The target is a 2OG-Fe(II) oxygenase from Gammaproteobacteria.

Target sequence: MIDSFNGLSRFHTLNGRTARPGLEDSAWTEINVSKLSDPTLQGFFRDRISVALGRYNADIGLAPIAIPDSPKTADLILKRYRPDAGEAFQAHFDSVHDVSNRYLVFLWYLNDVETGGETEFPQLNFKVSARAGRLLMFPPYWMYQHAGVAPQSSEKYILSTYLLF

Starting binder sequence: GLYIIENPPGVKPTLFVKVALLDGPSFDEELDELLREIRAEALAEEDEDETEAQRDVRYYFGARLSADELDDDDDDQ

A model of the two together, with the target as the first chain:
Amino acid sequence: MIDSFNGLSRFHTLNGRTARPGLEDSAWTEINVSKLSDPTLQGFFRDRISVALGRYNADIGLAPIAIPDSPKTADLILKRYRPDAGEAFQAHFDSVHDVSNRYLVFLWYLNDVETGGETEFPQLNFKVSARAGRLLMFPPYWMYQHAGVAPQSSEKYILSTYLLF
Amino acid sequence: GLYIIENPPGVKPTLFVKVALLDGPSFDEELDELLREIRAEALAEEDEDETEAQRDVRYYFGARLSADELDDDDDDQ
């Protein structure tokens, strides 16, 4: 994934700062993986979402109604945060405005970040270190406001999507 | 949709935040293998009518995109 991101630099977009009103304290470089992926690569992530949802539901134990699966997902977005530029994602939550149909977050960490690069949940006093192959899942609502801490020891690469109603 | 949170006595709301079900190198290895297969297919099938941009997309992520599809900037994140 990281080598593919770097090889597709012509498709990189900058987000945050002046490019995103309301996210002026954020910065990252991204590509839309879904728009550039064949059906086999899209199917790989689709299967991982379904397996992960099954495990998430078993772990949280909601009954009689578990969190539903959906045929609809947001595009897979790969984001890079550079340490030398102080790139970060300010505190936010994800189900807002025209994307209010988001109902479960999926965040894969693609590499280890030894110092910095945590995902913090200020309201929960909880943080997750970036580790290659780690999946973070949570509801996209106001109780789960989160921030991406600027990486310090290396670049941080994440892949994110959502289940959609 | 209605979301109902039930906490046992003494359990904090953080019970519904879950860290990674699929942790470790097997995810990276399977994904890397798939990406290698995509690259091998792209190298085995040359198309003289492709632009460099179209070739790069097919090589790295396997999509066969037209020029119009490459110019789509729809962002729903």

All structures and outcomes here are computed by a model, and none has been measured.

What happens if the binder takes F to W at position 16 and V to L at position 19? Predicted affinity holds about steady, so the starting design remains the incumbent. In its loop, W16 trades the target's I60 for P139 and Y144, while the strand residue L19 adds the target's L136. Extra reach brings no evident benefit.

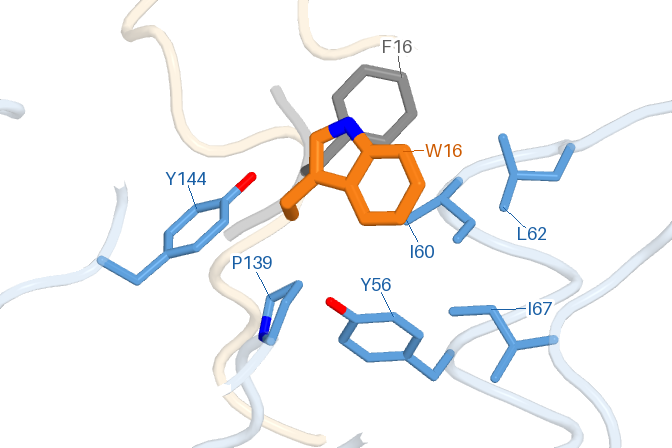
F to W at position 16 near target Y56, I60, P139 and Y144, with the old side chain gray, the new one orange and target residues blue. Each close-up shows one of several predicted models, with close polar atoms joined by dashes; the description keeps to bonds found in a majority of the models.

How about F to L at both positions 16 and 27? Again, predicted affinity hardly moves. L16 gives up its hydrogen bond to target Y56 and rests on Y144. In the first helix, L27 loses target R48 but keeps F44 and W108, so leucine seems greasy enough for this patch.

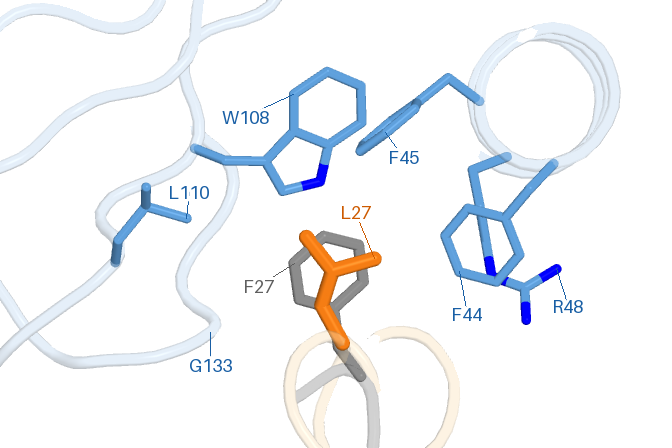
F to L at position 27, with target F44, R48 and W108.

Suppose we pair F to M at position 27 with Y to N at position 60? Predicted affinity decreases sharply, and the model cannot place the binder reliably. The old rings covered separate sites: F27 lay on target F44, R48 and W108, and Y60 on target S4, G7 and L8. Either loss could be responsible.

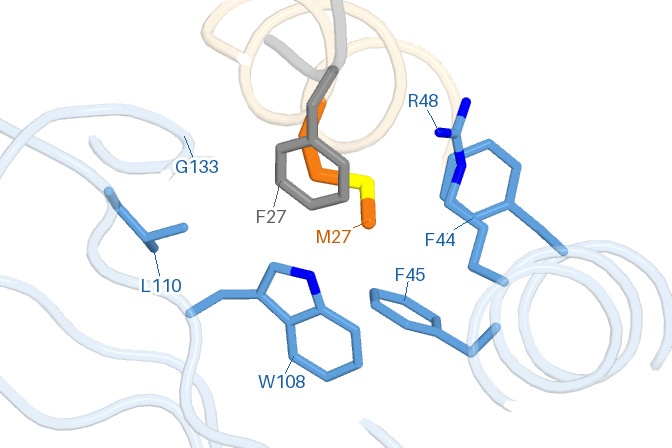
F to M at position 27, with target F44, R48 and W108.

What do K to R at position 18 and L to F at position 34 bring? A large increase in predicted affinity makes this variant the incumbent. R18 hydrogen-bonds to the backbone of target D59, giving up the lysine's backbone pairing with M137. F34 meets the same target T40, L41 and F44 as the leucine, now with an aromatic face. The pose also shifts, bringing the binder's N-terminus in: G1 bonds to target Y56 and Y144, and L2 touches F121. That rearrangement may explain the gain, which neither replacement can claim alone.

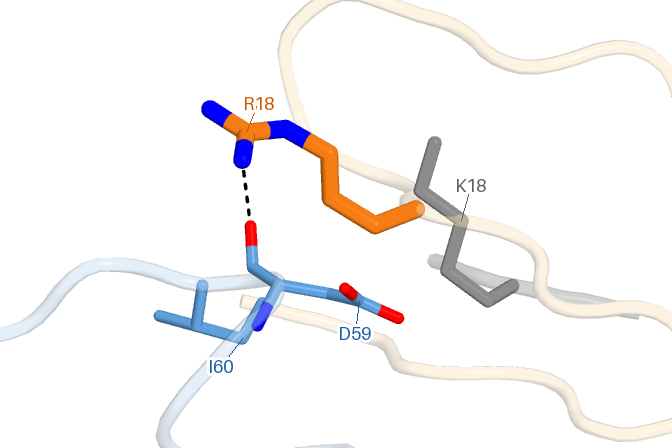
K to R at position 18 beside target D59 and I60, with the old binder overlaid on the new pose.

Where do A to G at position 20 and D to S at position 28 lead? Predicted affinity decreases. S28 keeps the hydrogen bond to target G133 but loses the packing there and on A132. G20 pairs with the backbone of target M137, while binder Y3 loses R55 and D59 in a shifted pose. The two binder strands may be competing for one site.

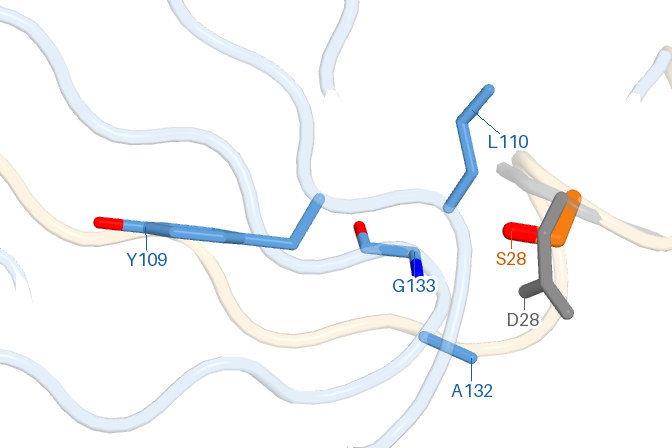
D to S at position 28, with target A132 and G133.

What if the first helix receives F to N at position 27 and L to A at position 31? The decrease in predicted affinity is large, and no trustworthy pose emerges. F27 and L31 shared the target's F44 and F45, with L31 also reaching M1. A polar amide and a methyl group probably leave this oily surface poorly covered.

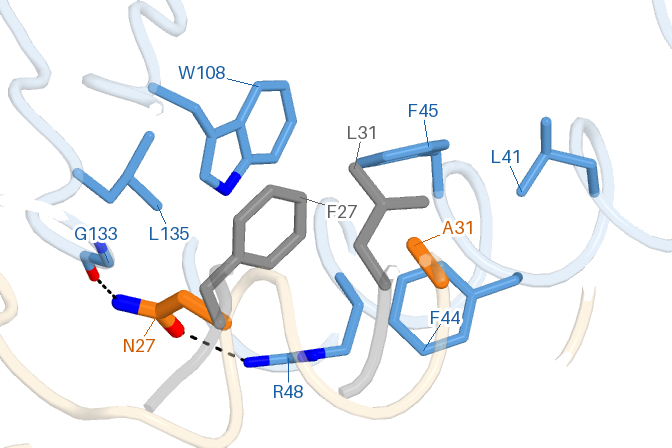
F to N at position 27 and L to A at position 31, with target F44, F45 and W108.

And V to I at position 17 with F to L at position 34? Predicted affinity decreases steeply. I17 spreads from target F126 onto F121, F138 and Y144, and L34 keeps the phenylalanine's neighbors. However, the pose shifts, and binder G1 and L2 lose contacts they had gained. R18 is still present, so it evidently cannot guarantee that arrangement.

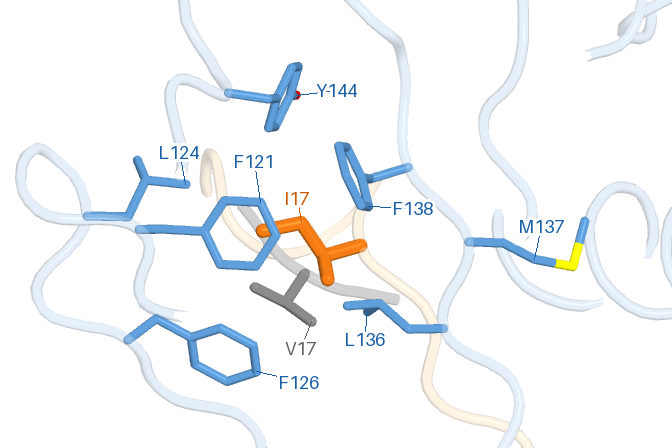
V to I at position 17 near target F121, F126, F138 and Y144, with the old binder overlaid on the new pose.

What comes of two loop replacements, P to E at position 8 and F to G at position 16? Predicted affinity increases, and this variant becomes the incumbent. Position 8 has no stable contact either way, and F16 by now only grazed target L124. Elsewhere, binder I4 gains target F126, L22 gains R55 and E30 gains F44. Freer loops may let these residues settle, though the local contacts offer no explanation.

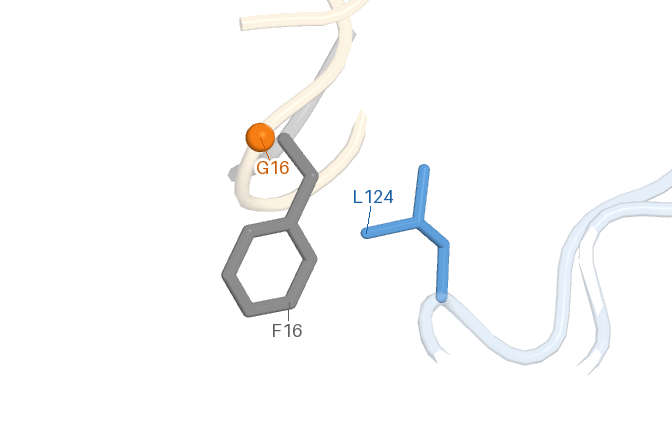
F to G at position 16, with target L124.

How does the second strand respond to V to L at position 17 and A to L at position 20? Predicted affinity decreases greatly. L17 extends to target F121, L124 and Y144, and L20 lies on R55, Y56 and D59 while pairing with M137. As the pose shifts, binder L2 loses target F121, L124 and F126, suggesting that the new contacts displace better ones.

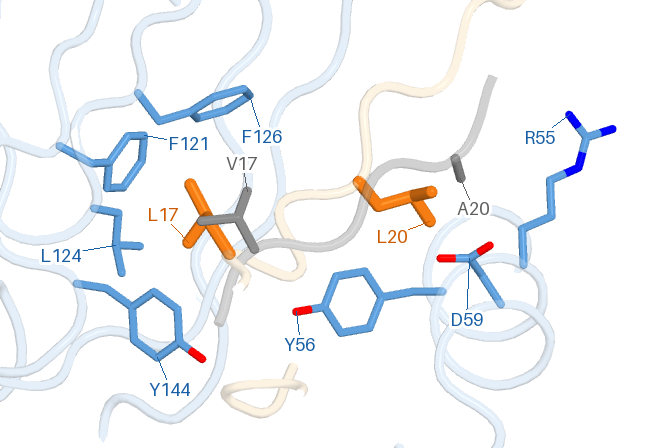
V to L at position 17 and A to L at position 20 near target R55, Y56, F121 and F126, with the old binder overlaid on the new pose.

What if A to L at position 20 comes with D to L at position 73? Here too, predicted affinity shows a large decrease. L20 now sits on target A52, L135 and M137, and the loop residue L73 finds F11 and K35. Binder L2 loses the same partners in another shifted pose, which casts suspicion on the shared L20.

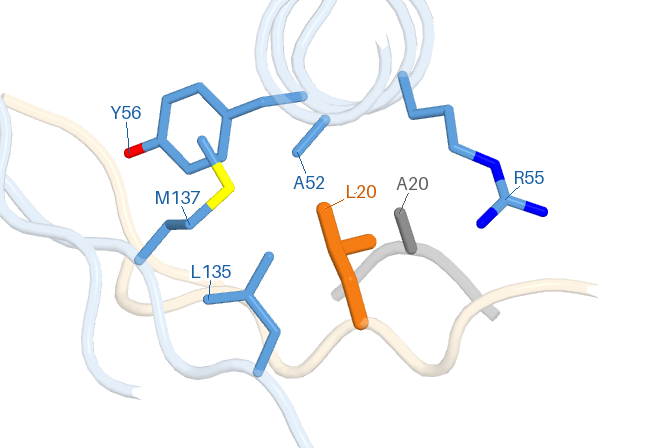
A to L at position 20 near target A52, L135 and M137, with the old binder overlaid on the new pose.

What about L to P at position 15 with V to L at position 17? Predicted affinity is essentially unchanged, and the incumbent stays. Position 15 remains clear of the target, and L17 touches only target F126, as valine did. Leucine can therefore be tolerated here, further implicating L20 in its earlier pairing.

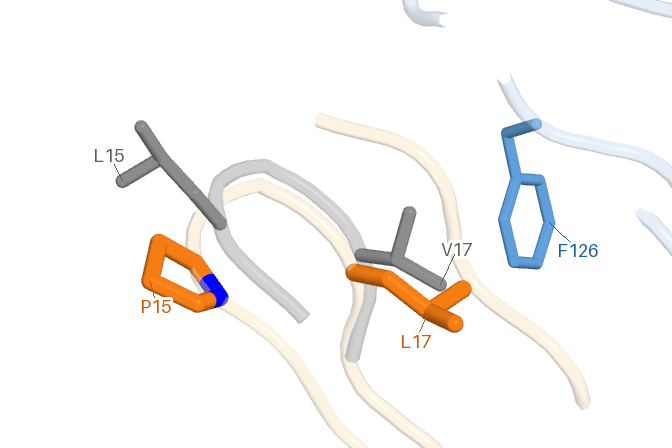
V to L at position 17 and L to P at position 15, with target F126.

In the second helix, what follows from A to M at position 53 and F to R at position 61? Predicted affinity decreases. M53 settles on target F11, but R61 only brushes the site where F61 nestled among target M1, L8, I31, V33, L36 and L41. A charged side chain is probably a poor match for that hydrophobic pocket.

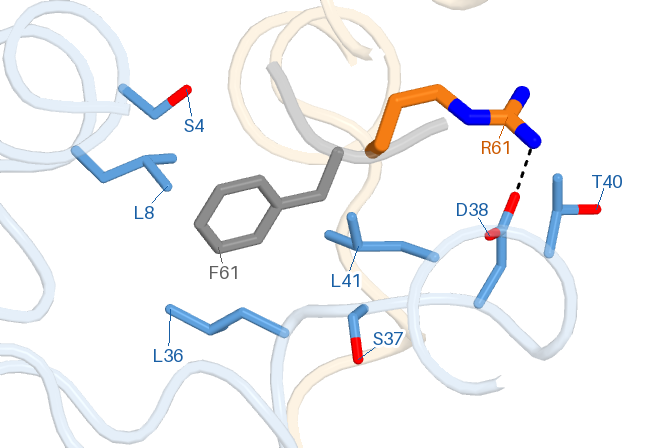
F to R at position 61, with target L8, L36 and L41.

Now take I to T at position 5 and F to V at position 27: what results? There is a large decrease in predicted affinity. T5 loses the isoleucine's packing on target A52, R55 and L135, along with its backbone pairing to L135. V27 retains only target W108. Both sites lose nonpolar cover, and their shares cannot be separated.

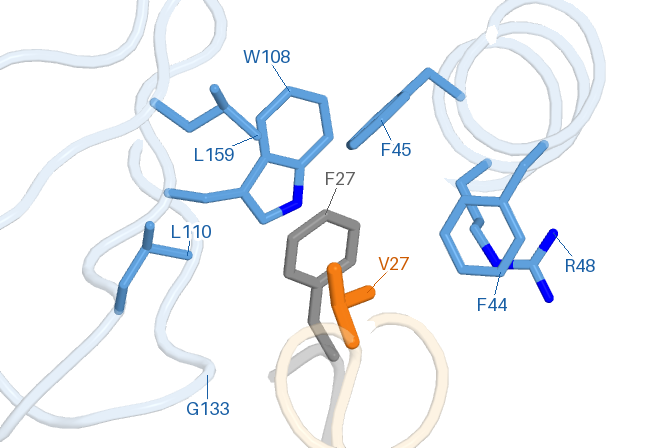
F to V at position 27, with target F44, F45 and W108.

How does A to L at position 20 fare alongside L to E at position 31? Predicted affinity decreases sharply, and the binder's placement becomes uncertain. E31 would put a charge where leucine met target M1, F44 and F45. That is probably costly, but L20 is already suspect.

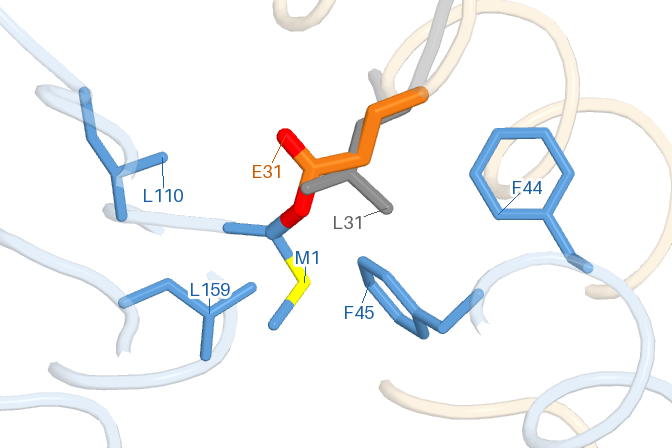
L to E at position 31, with target M1, F44 and F45.

What is the effect of D to V at position 28 and A to Q at position 53? Predicted affinity decreases. V28 touches target L110 and A132 but cannot make the aspartate's hydrogen bond to G133, while Q53 lies more fully on target R10 and F11. The pose shifts and binder G1 loses its bonds, so the aspartate may help position the binder.

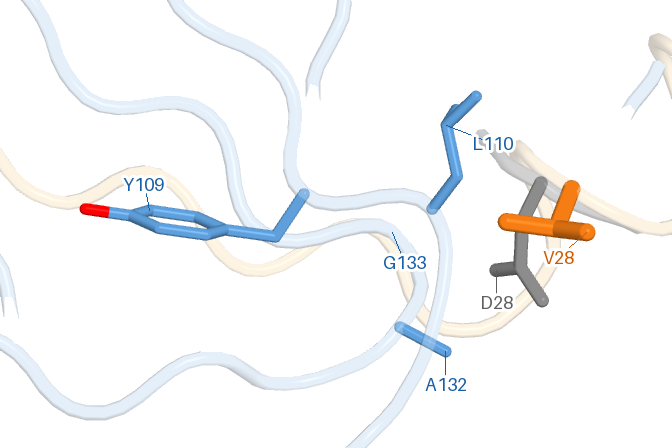
D to V at position 28, with target L110, A132 and G133.

Consider R to L at position 18 with Y to Q at position 60: what changes? The variant's predicted affinity decreases greatly. L18 loses both the hydrogen bond to target D59 and the contact with I60. Q60 keeps target S4, G7 and L8 and adds a bond to S4, though it lacks tyrosine's broad face. Either replacement could contribute.

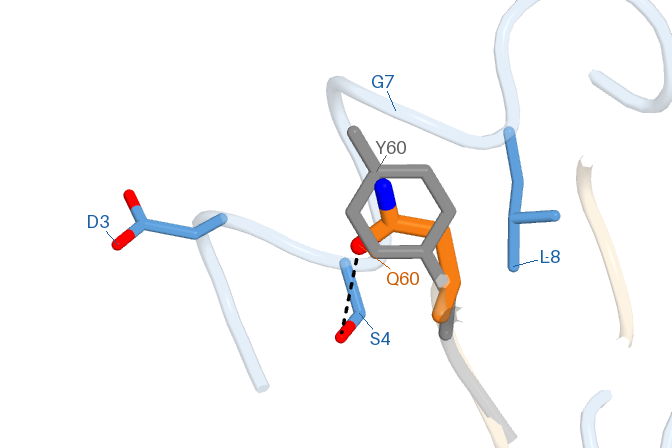
Y to Q at position 60, with target S4, G7 and L8.

What do the loops make of V to W at position 11 and L to W at position 65? Predicted affinity decreases. W11 adds target R134 to F126, and W65 adds target F11 to L36. Meanwhile, binder L2 loses target F138 and I4 loses F126, so the added bulk may crowd the first strand.

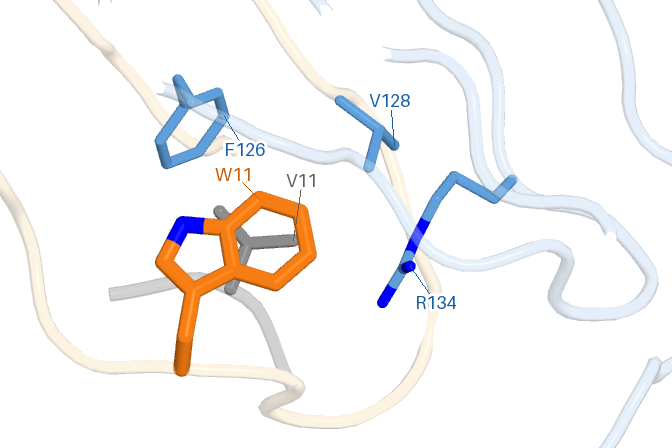
V to W at position 11, with target F126 and R134.

The incumbent is thus the best design overall, with far higher predicted affinity than the start. It carries P to E at position 8, F to G at position 16, K to R at position 18 and L to F at position 34.

Final binder sequence: GLYIIENEPGVKPTLGVRVALLDGPSFDEELDEFLREIRAEALAEEDEDETEAQRDVRYYFGARLSADELDDDDDDQ

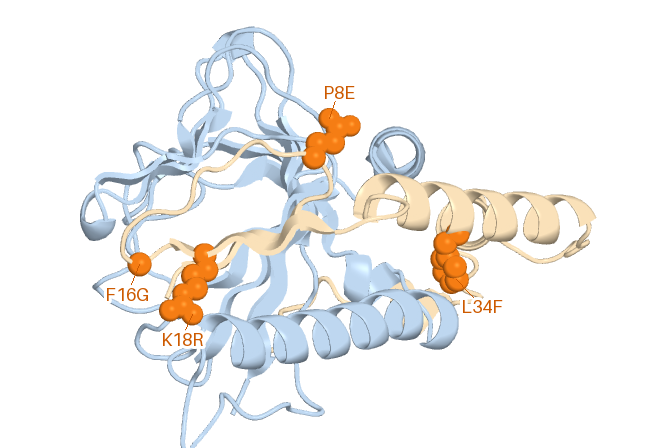
The final complex, with the target pale blue, the binder pale orange and side chains that differ from the start as orange spheres.

What does this target want? The predictions favor a binder whose first strand pairs with target L135 and M137 through I5 and Y3, with nonpolar L2 and I4 against the patch around target F126. They favor R18 as a hydrogen-bond donor to target D59, and a small alanine at position 20.

On the binder's helices, they favor large hydrophobic residues at positions 27, 31 and 34 over target F44 and its neighbors, and aromatic Y60 and F61 around target L8. Polar groups suit the rim, where binder D28 bonds to target G133, and E6, E30, E52, D56 and D72 form salt bridges with target R134, R48, R10 and K35.

Although the replacements came in pairs, the predictions argue against small or polar residues on the hydrophobic anchors, and against bulk that gains contacts at the first strand's expense.